Designing a minibinder against a Mycoplasmatales dUTP diphosphatase

The target was a dUTP diphosphatase from an unclassified member of the Mycoplasmatales, or possibly one domain of that enzyme. Its binding site was mostly helical, with a few loop residues, and combined nonpolar side chains with charged and polar ones.

Target sequence: MISPKTWKELKEKQVQFDRLIVQKSPTELKWVSYFNAKRLKLALLVEVGEFANEIKSFKAWQKKQEIDWQKAKEELIDCLGYFLGLVGIYQVDMFPSLSVKYERKDLPFNKLLLDFFIETNNLYIKENEEFYNLENIEIKDKDKKNTYYEWLKTFNRICEKLQIDEPALLNIYSEKNKINLERVNAK

Starting minibinder, 93 residues: MSKEEKRKEKMEKLYKEVFEAIDKLYKYSDKGDEESLKKAEKEVEKLEKLFKELKKTVANGSEKQYLISYYAMFNTFHGYYKDKVKDFEEAQQ

The predicted pose of the binder on its target:
């Protein structure tokens, strides 16, 4: 479960990375398209698939030697990176979700994975016409924000199943952020 | 230089100004003290004016998609600024 303090740190690190993207070449189509919310949601769906592929090769409950646990956790945390990008674009206030305790249910992992796909697809994206008008880009509507709250809730439950606690989550995210910063700076 | 070439040159100049202003917005927001946040607010106001001018300048679907992406970029850093203003106000309690 992500605390408000950890959430703020994750957002700050993601914005730091986003700043480096802007610095490198804001006119290149590749870098500008990173801020396209529809393309970012597609990238998130792909990354959920990458995570699912690591878990599918994971016969976790019976064949642990075949599992690259570190790779699986890294793929899951990459999903969080794309999610933070969408949160930033739409300025989604996630703090109500972070302070509300949810009832824990012992759900089968396959159910959590299916929910993760469904909730990723359900993330609200503004229509281009509304976005182009540059009005009300922030998502303030409760039902639309709830699509983001449900995503993070399922993400947290998956972290619990994989025994990723808050320090581990922040460590994995920070290491990937550092690697990504080095790749951007090396260009 | 044709009118179309002049329009595209103006658009390129406006995006260069947007990039520069976003960088200052980040730097001032990250520093987070009262003086810096006042400077960050001025960069937000500048960016709002730049995007108004860009909206008048873009002419086709491709250019409009580019504008949308740049505005999404601005919105990310504008949100960071707002977070820092909130942090400063809470620290003053």
């Amino acid at each position: 479960m992500i605390s408000p303090k950890t959430w703020k740190e994750l957002k700050e690190k993601q914005v730091q990375f986003d700043r480096l993207i802007v610095q490198k070449s804001p006119t290149e189509l590749k870098w500008v398209s990173y801020f396209n919310a529809k393309r970012l949601k597609l990238a998130l769906l792909v990354e959920v698939g990458e995570f699912a592929n690591e878990i599918k090769s994971f016969k976790a409950w019976q064949k642990k030697q075949e599992i690259d646990w570190q790779k699986a956790k890294e793929e899951l945390i990459d999903c969080l990176g794309y999610f933070l990008g969408l949160v930033g674009i739409y300025q989604v206030d996630m703090f109500p979700s972070l302070s509300v305790k949810y009832e824990r249910k012992d759900l089968p992992f396959n159910k959590l994975l299916l929910d993760f796909f469904i909730e990723t697809n359900n993330l609200y994206i503004k229509e281009n016409e509304e976005f182009y008008n540059l009005e009300n880009i922030e998502i303030k509507d409760k039902d639309k924000k709830n699509t983001y709250y449900e995503w993070l809730k399922t993400f947290n439950r998956i972290c619990e199943k994989l025994q990723i606690d808050e320090p581990a989550l922040l460590n994995i995210y920070s290491e990937k952020n550092k690697i990504n910063l080095e790749r951007v700076n090396a260009k | 230089m044709s009118k179309e070439e002049k329009r595209k040159e103006k658009m390129e100049k406006l995006y260069k100004e947007v990039f520069e202003a976003i960088d200052k917005l980040y730097k001032y927001s990250d520093k987070g003290d009262e003086e810096s946040l006042k400077k960050a607010e001025k960069e937000v106001e500048k960016l709002e004016k730049l995007f108004k001018e860009l909206k008048k300048t873009v002419a086709n679907g491709s250019e409009k998609q580019y504008l949308i992406s740049y505005y999404a970029m601005f919105n990310t850093f504008h949100g960071y600024y707002k977070d820092k203003v909130k942090d400063f106000e809470e620290a003053q309690q």

The binder met the site mainly through its first and third helices. All structures, and all verdicts on whether binding rose, fell or held, came from computation rather than measurement. Each design was made from, and compared with, the best one so far, called the template. Substitutions always refer to the binder.

The first design, A72V, was predicted to destabilize the complex severely. A72 in helix 3 had rested against target F35 and I89, whereas the valine variant could not be placed reliably. The space probably suited a methyl group but not a branched side chain.

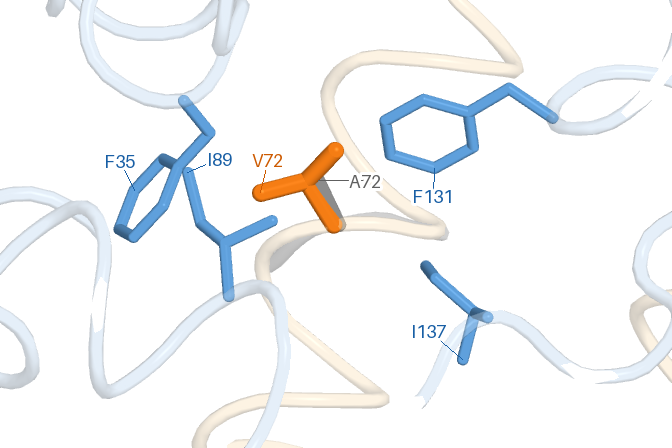
A72V laid onto the template's pose near target F35 and I89, with the old side chain gray, the new one orange and target residues blue. Here and below, any dashes link polar atoms that lie close in one sampled model; the text goes by what most predictions agree on, which may be fewer bonds.

With S69N, the modelled interface improved. The helix 3 serine had touched target V32; asparagine kept that contact and also packed against and hydrogen-bonded to target N36. Its longer amide side chain apparently reached a partner that serine could not. This design became the template.

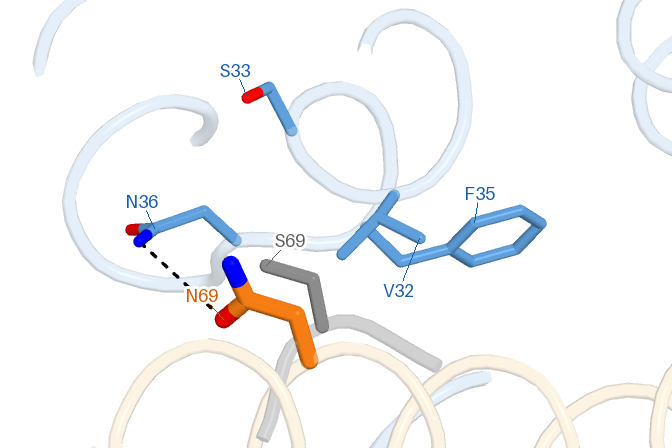
S69N beside target V32, S33, F35 and N36.

V58E+L67P made predicted binding much weaker. Binder V58, in a loop, had contacted target F131, and L67 in helix 3 had contacted target F131 and L134. No dependable binding geometry emerged. A charge beside a nonpolar patch or a helix-disrupting proline could each have been responsible.

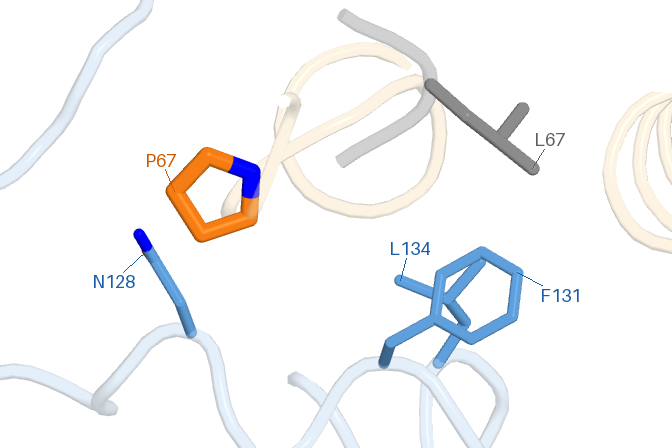
L67P laid onto the template's pose near target N128, F131 and L134.

F19T+K27E, both in helix 1, was predicted to stabilize the complex. Binder F19 had touched target V22, while threonine touched target P26, and binder I22 and F77 now met V22. K27 had placed a positive charge beside target R19; glutamate hardly contacted it, so any benefit there probably came from relieving repulsion. The contributions could not be separated, and both substitutions entered the template.

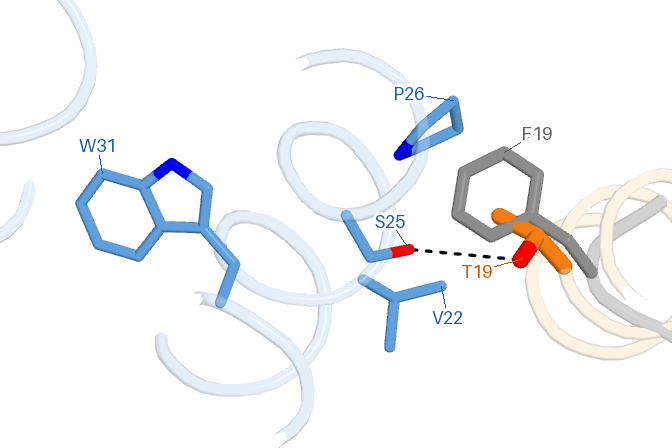
F19T with target V22, S25, P26 and W31.

For E27K+M73F, the modelled interface deteriorated. Lysine restored the like charge beside target R19. In helix 3, phenylalanine touched the same target residues as methionine, V22, V32 and F35, but binder F77 lost target F35 and binder Y26 lost target Q16. Repulsion, crowding by the rigid ring, or both may have mattered.

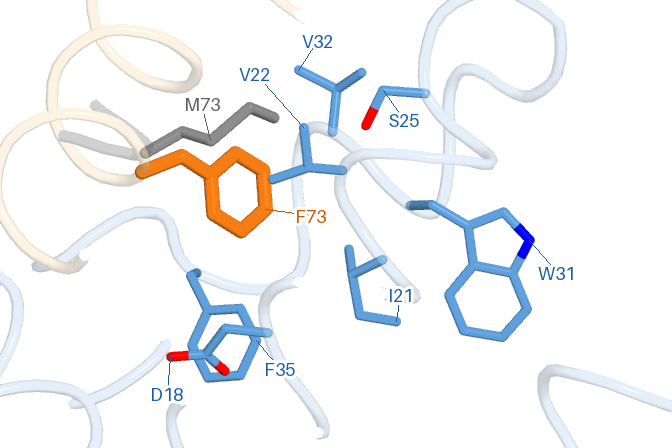
M73F among target residues including V22, V32 and F35.

F77Y gave weaker predicted binding. The helix 3 phenylalanine had nestled among target V15, D18, R19, V22 and F35. Tyrosine hydrogen-bonded to the R19 backbone but kept packing only with V15 and R19, and the bond from binder N69 to target N36 disappeared. Accommodating the hydroxyl seemingly cost more than the new bond returned.

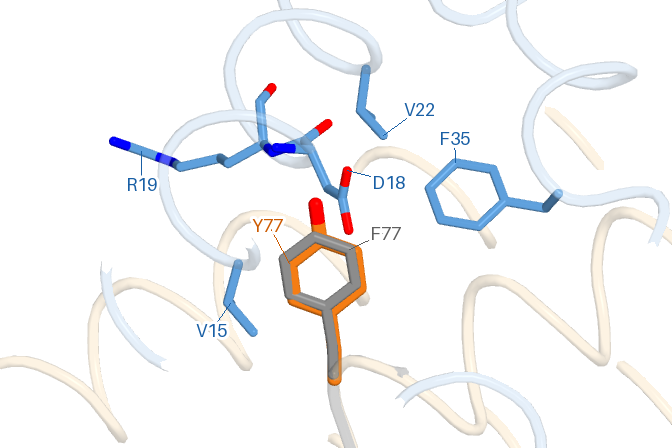
F77Y surrounded by target V15, D18, R19, V22 and F35.

K64R+Y66T left the modelled interface essentially unchanged, and the template was kept. In helix 3, arginine lay against target Y132 as lysine had. Threonine gave up the tyrosine's contact with target L29 and found no lasting replacement, suggesting that this contact contributed little.

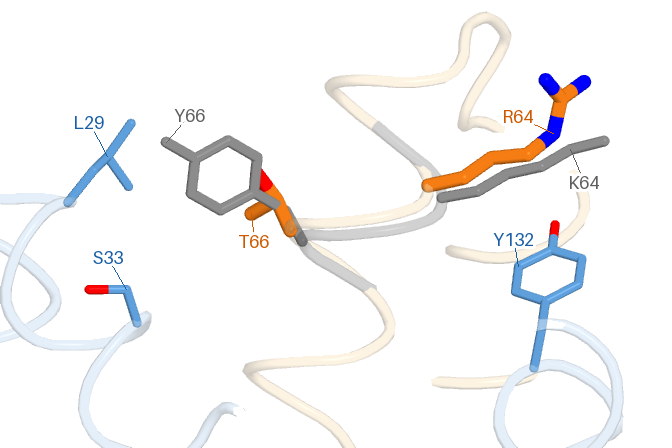
K64R+Y66T near target L29, S33 and Y132.

Predicted binding was far weaker with Y26R+K55Q. Binder Y26 in helix 1 had spanned target V15, Q16 and R19; arginine retained only R19, bringing two positive charges together. In helix 2, glutamine exchanged the lysine's packing on target Y132 for a hydrogen bond to its backbone. Lost packing and repulsion at position 26 offered a plausible explanation, although K55Q could have contributed.

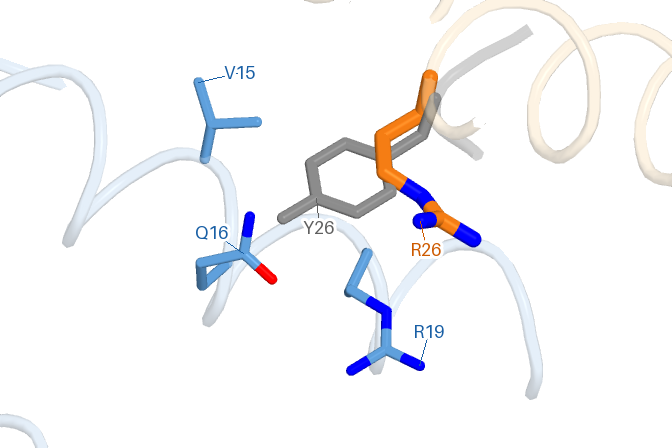
Y26R facing target V15, Q16 and R19.

T19V+G79A was predicted to destabilize the complex. Valine kept the threonine's contact with target P26 and added target V22, while alanine in helix 3 packed against target Q91, which glycine had only grazed. Binder F77, however, lost target F35. The added bulk may have disturbed that fit, but the contacts did not settle the cause.

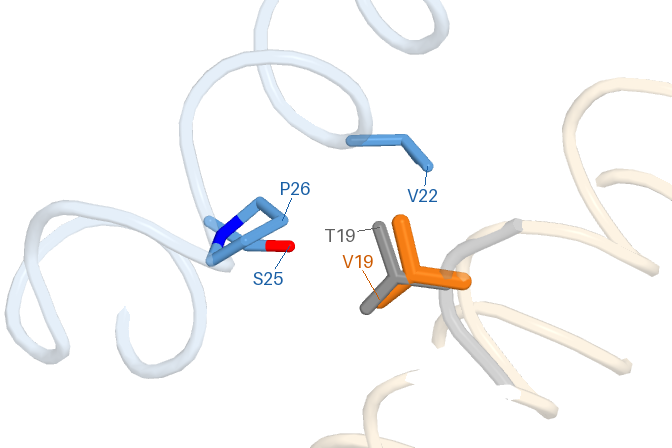
T19V next to target V22, S25 and P26.

D87E made no appreciable difference to predicted binding and was not retained. The helix 3 aspartate had formed a salt bridge with target K8 while lying near the like-charged target E12. Glutamate lost the bridge and stayed near E12, so this peripheral ion pair appeared dispensable.

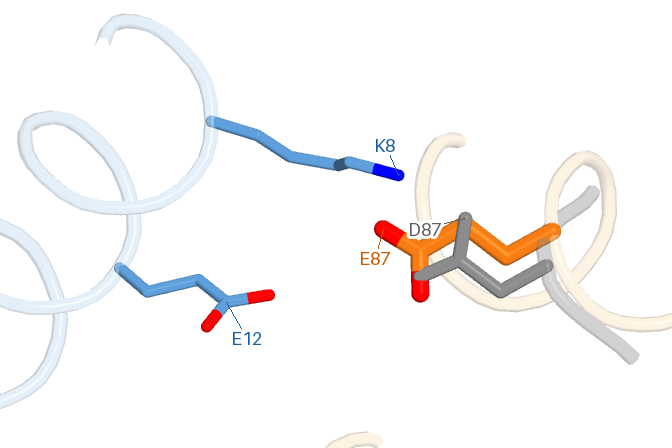
D87E with target K8 and E12.

The modelled interface deteriorated with Y26Q. Like arginine before it, glutamine touched target R19 but lost the tyrosine's contacts with target V15 and Q16. Because this substitution was alone and uncharged, it suggested that the broad aromatic ring was itself valuable.

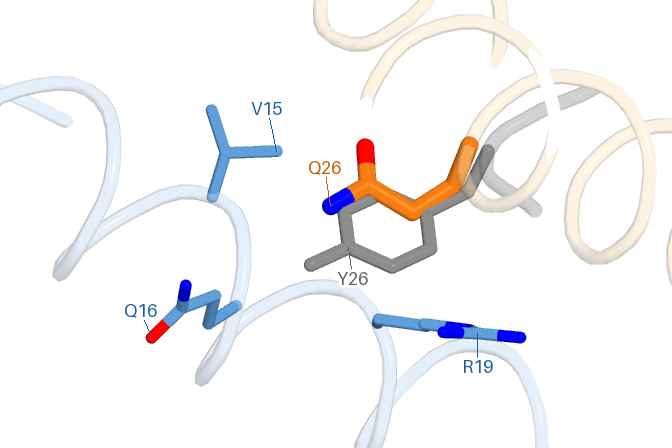
Y26Q opposite target V15, Q16 and R19.

Y71V was about neutral for predicted binding, so tyrosine stayed. That helix 3 residue had packed against target L134 and I137 and hydrogen-bonded to the L134 backbone. Valine lost the bond, kept both packing partners and added target F131. Nonpolar contact seemed sufficient here.

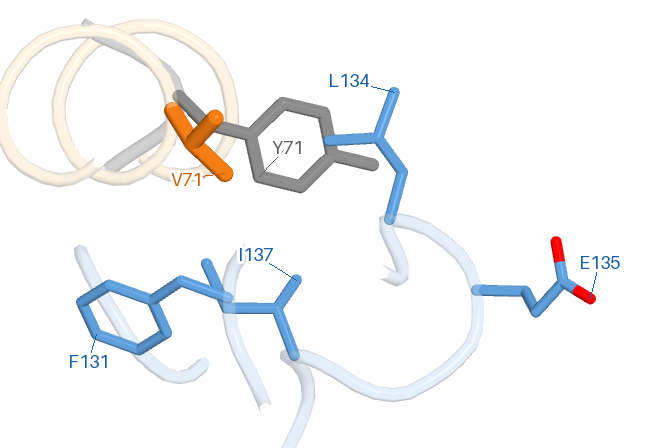
Y71V near target F131, L134, E135 and I137.

N69S+D83Y was predicted to destabilize the complex greatly. In the template, binder N69 bonded to target N36, and D83 in helix 3 formed a salt bridge with target K11. The variant removed both the amide and the charge, and its position on the target was uncertain. Since the starting binder had docked with serine at 69, D83Y probably added to the damage.

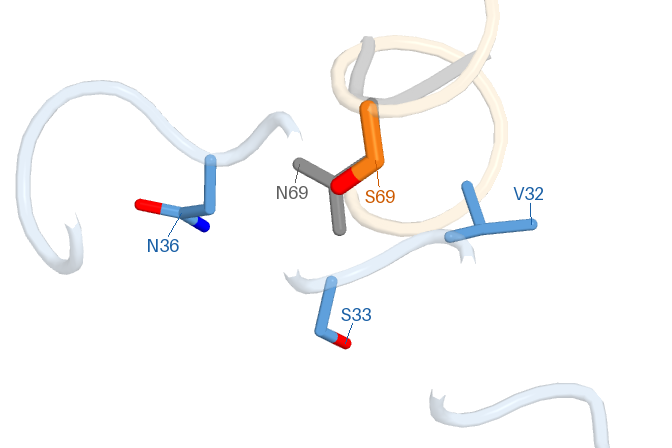
N69S laid onto the template's pose near target V32, S33 and N36.

With Y66F+I68L, predicted binding held about level, and neither substitution was carried forward. The ring at binder position 66 moved from target L29 to V32. Leucine, also in helix 3, kept the isoleucine's contacts with target N128 and F131 and added Y132. Both positions seemed to accept conservative replacements.

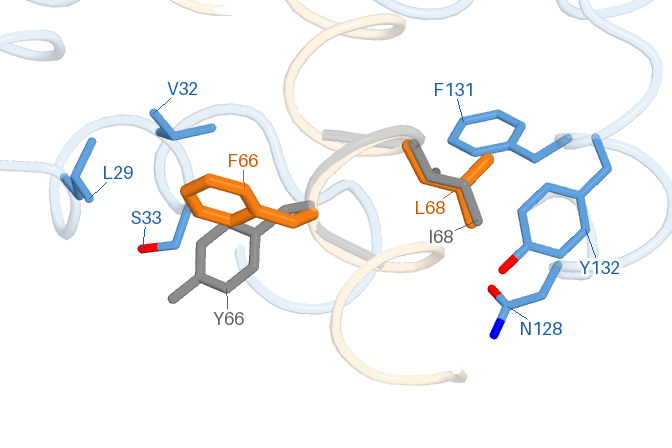
Y66F+I68L with target L29, V32, N128, F131 and Y132.

Q65K+F77L caused the modelled interface to deteriorate sharply, and the binder shifted on the target. In helix 3, Q65 had hydrogen-bonded to target N128, whereas lysine paired with target E50. Leucine left the phenylalanine's entire pocket and touched target L114. Losing the ring may have removed an anchor, or the lysine may have favored another placement.

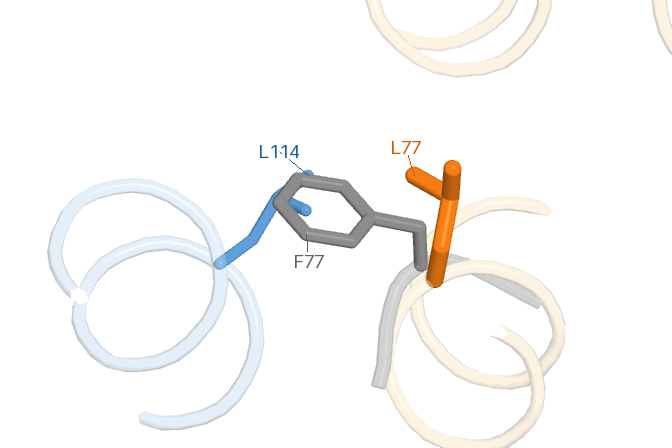
F77L near target L114, with the old binder laid onto the new pose.

F77Y+D83K produced much weaker predicted binding. Tyrosine again bonded to the backbone of target R19 while losing target D18, V22 and F35. Lysine replaced the aspartate's salt bridge to target K11 with one to target E12, and also touched target K8. The decline exceeded that of F77Y alone, implying a further cost from reversing the charge at 83 despite the new ion pair.

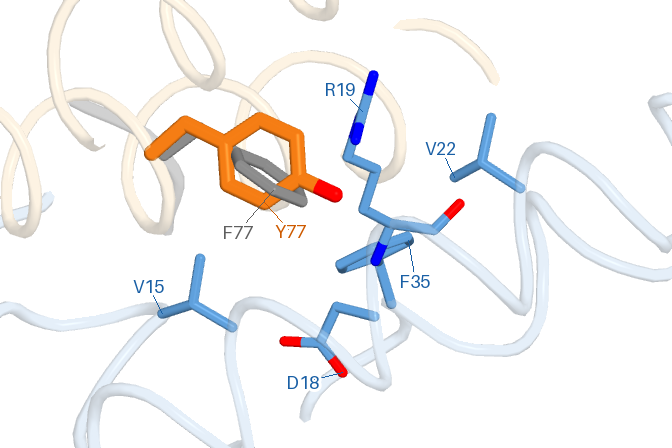
F77Y amid target V15, D18, R19, V22 and F35.

Y70F left predicted binding much as it was and was not adopted. In helix 3, phenylalanine preserved the tyrosine's contact with target V32 and added target L29, so the hydroxyl appeared unnecessary.

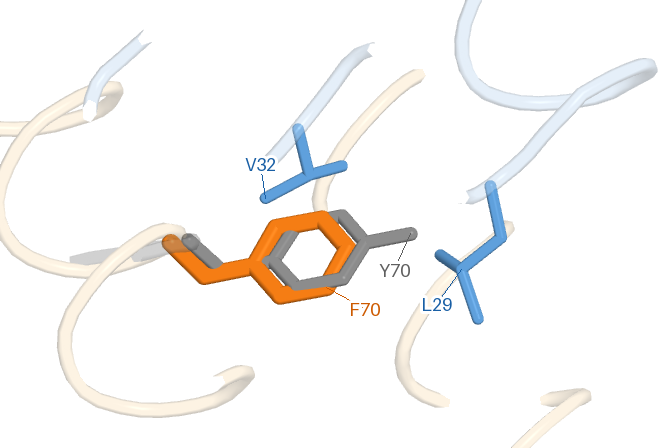
Y70F beside target L29 and V32.

The best design overall was therefore F19T+K27E+S69N. It had a confidently modelled interface and much stronger predicted binding than the starting binder.

Final sequence: MSKEEKRKEKMEKLYKEVTEAIDKLYEYSDKGDEESLKKAEKEVEKLEKLFKELKKTVANGSEKQYLINYYAMFNTFHGYYKDKVKDFEEAQQ

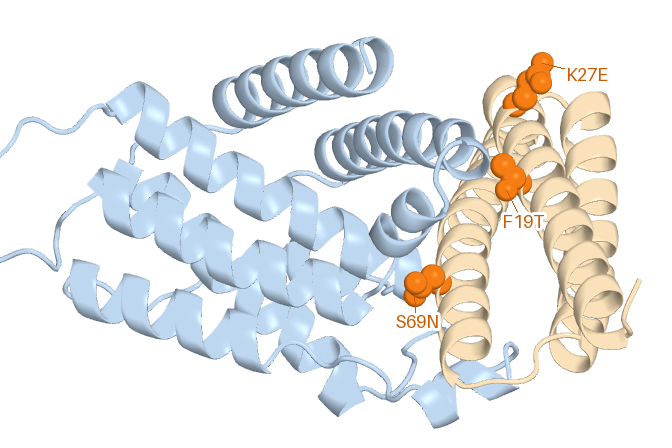
The final complex, with the target pale blue, the binder pale orange and the side chains that differ from the start as orange spheres.

For this target, the predictions favor a closely fitted core: phenylalanine at binder position 77 among target V15, D18, R19, V22 and F35, a small alanine at 72 against target F35 and I89, and tyrosine at 26 across target V15, Q16 and R19. Around it they favor asparagine at 69 to reach target N36 and, on less direct evidence, aspartate at 83 opposite target K11. Threonine at 19, glutamate at 27 and methionine at 73 belong to the preferred combination but were never tested singly. Binder positions 64, 66, 68, 70, 71 and 87 tolerated the replacements tried. The predictions argue against extra bulk at 72, a hydroxyl at 77 and loss of the ring at 26, and more tentatively against positive charge near target R19 or proline within helix 3.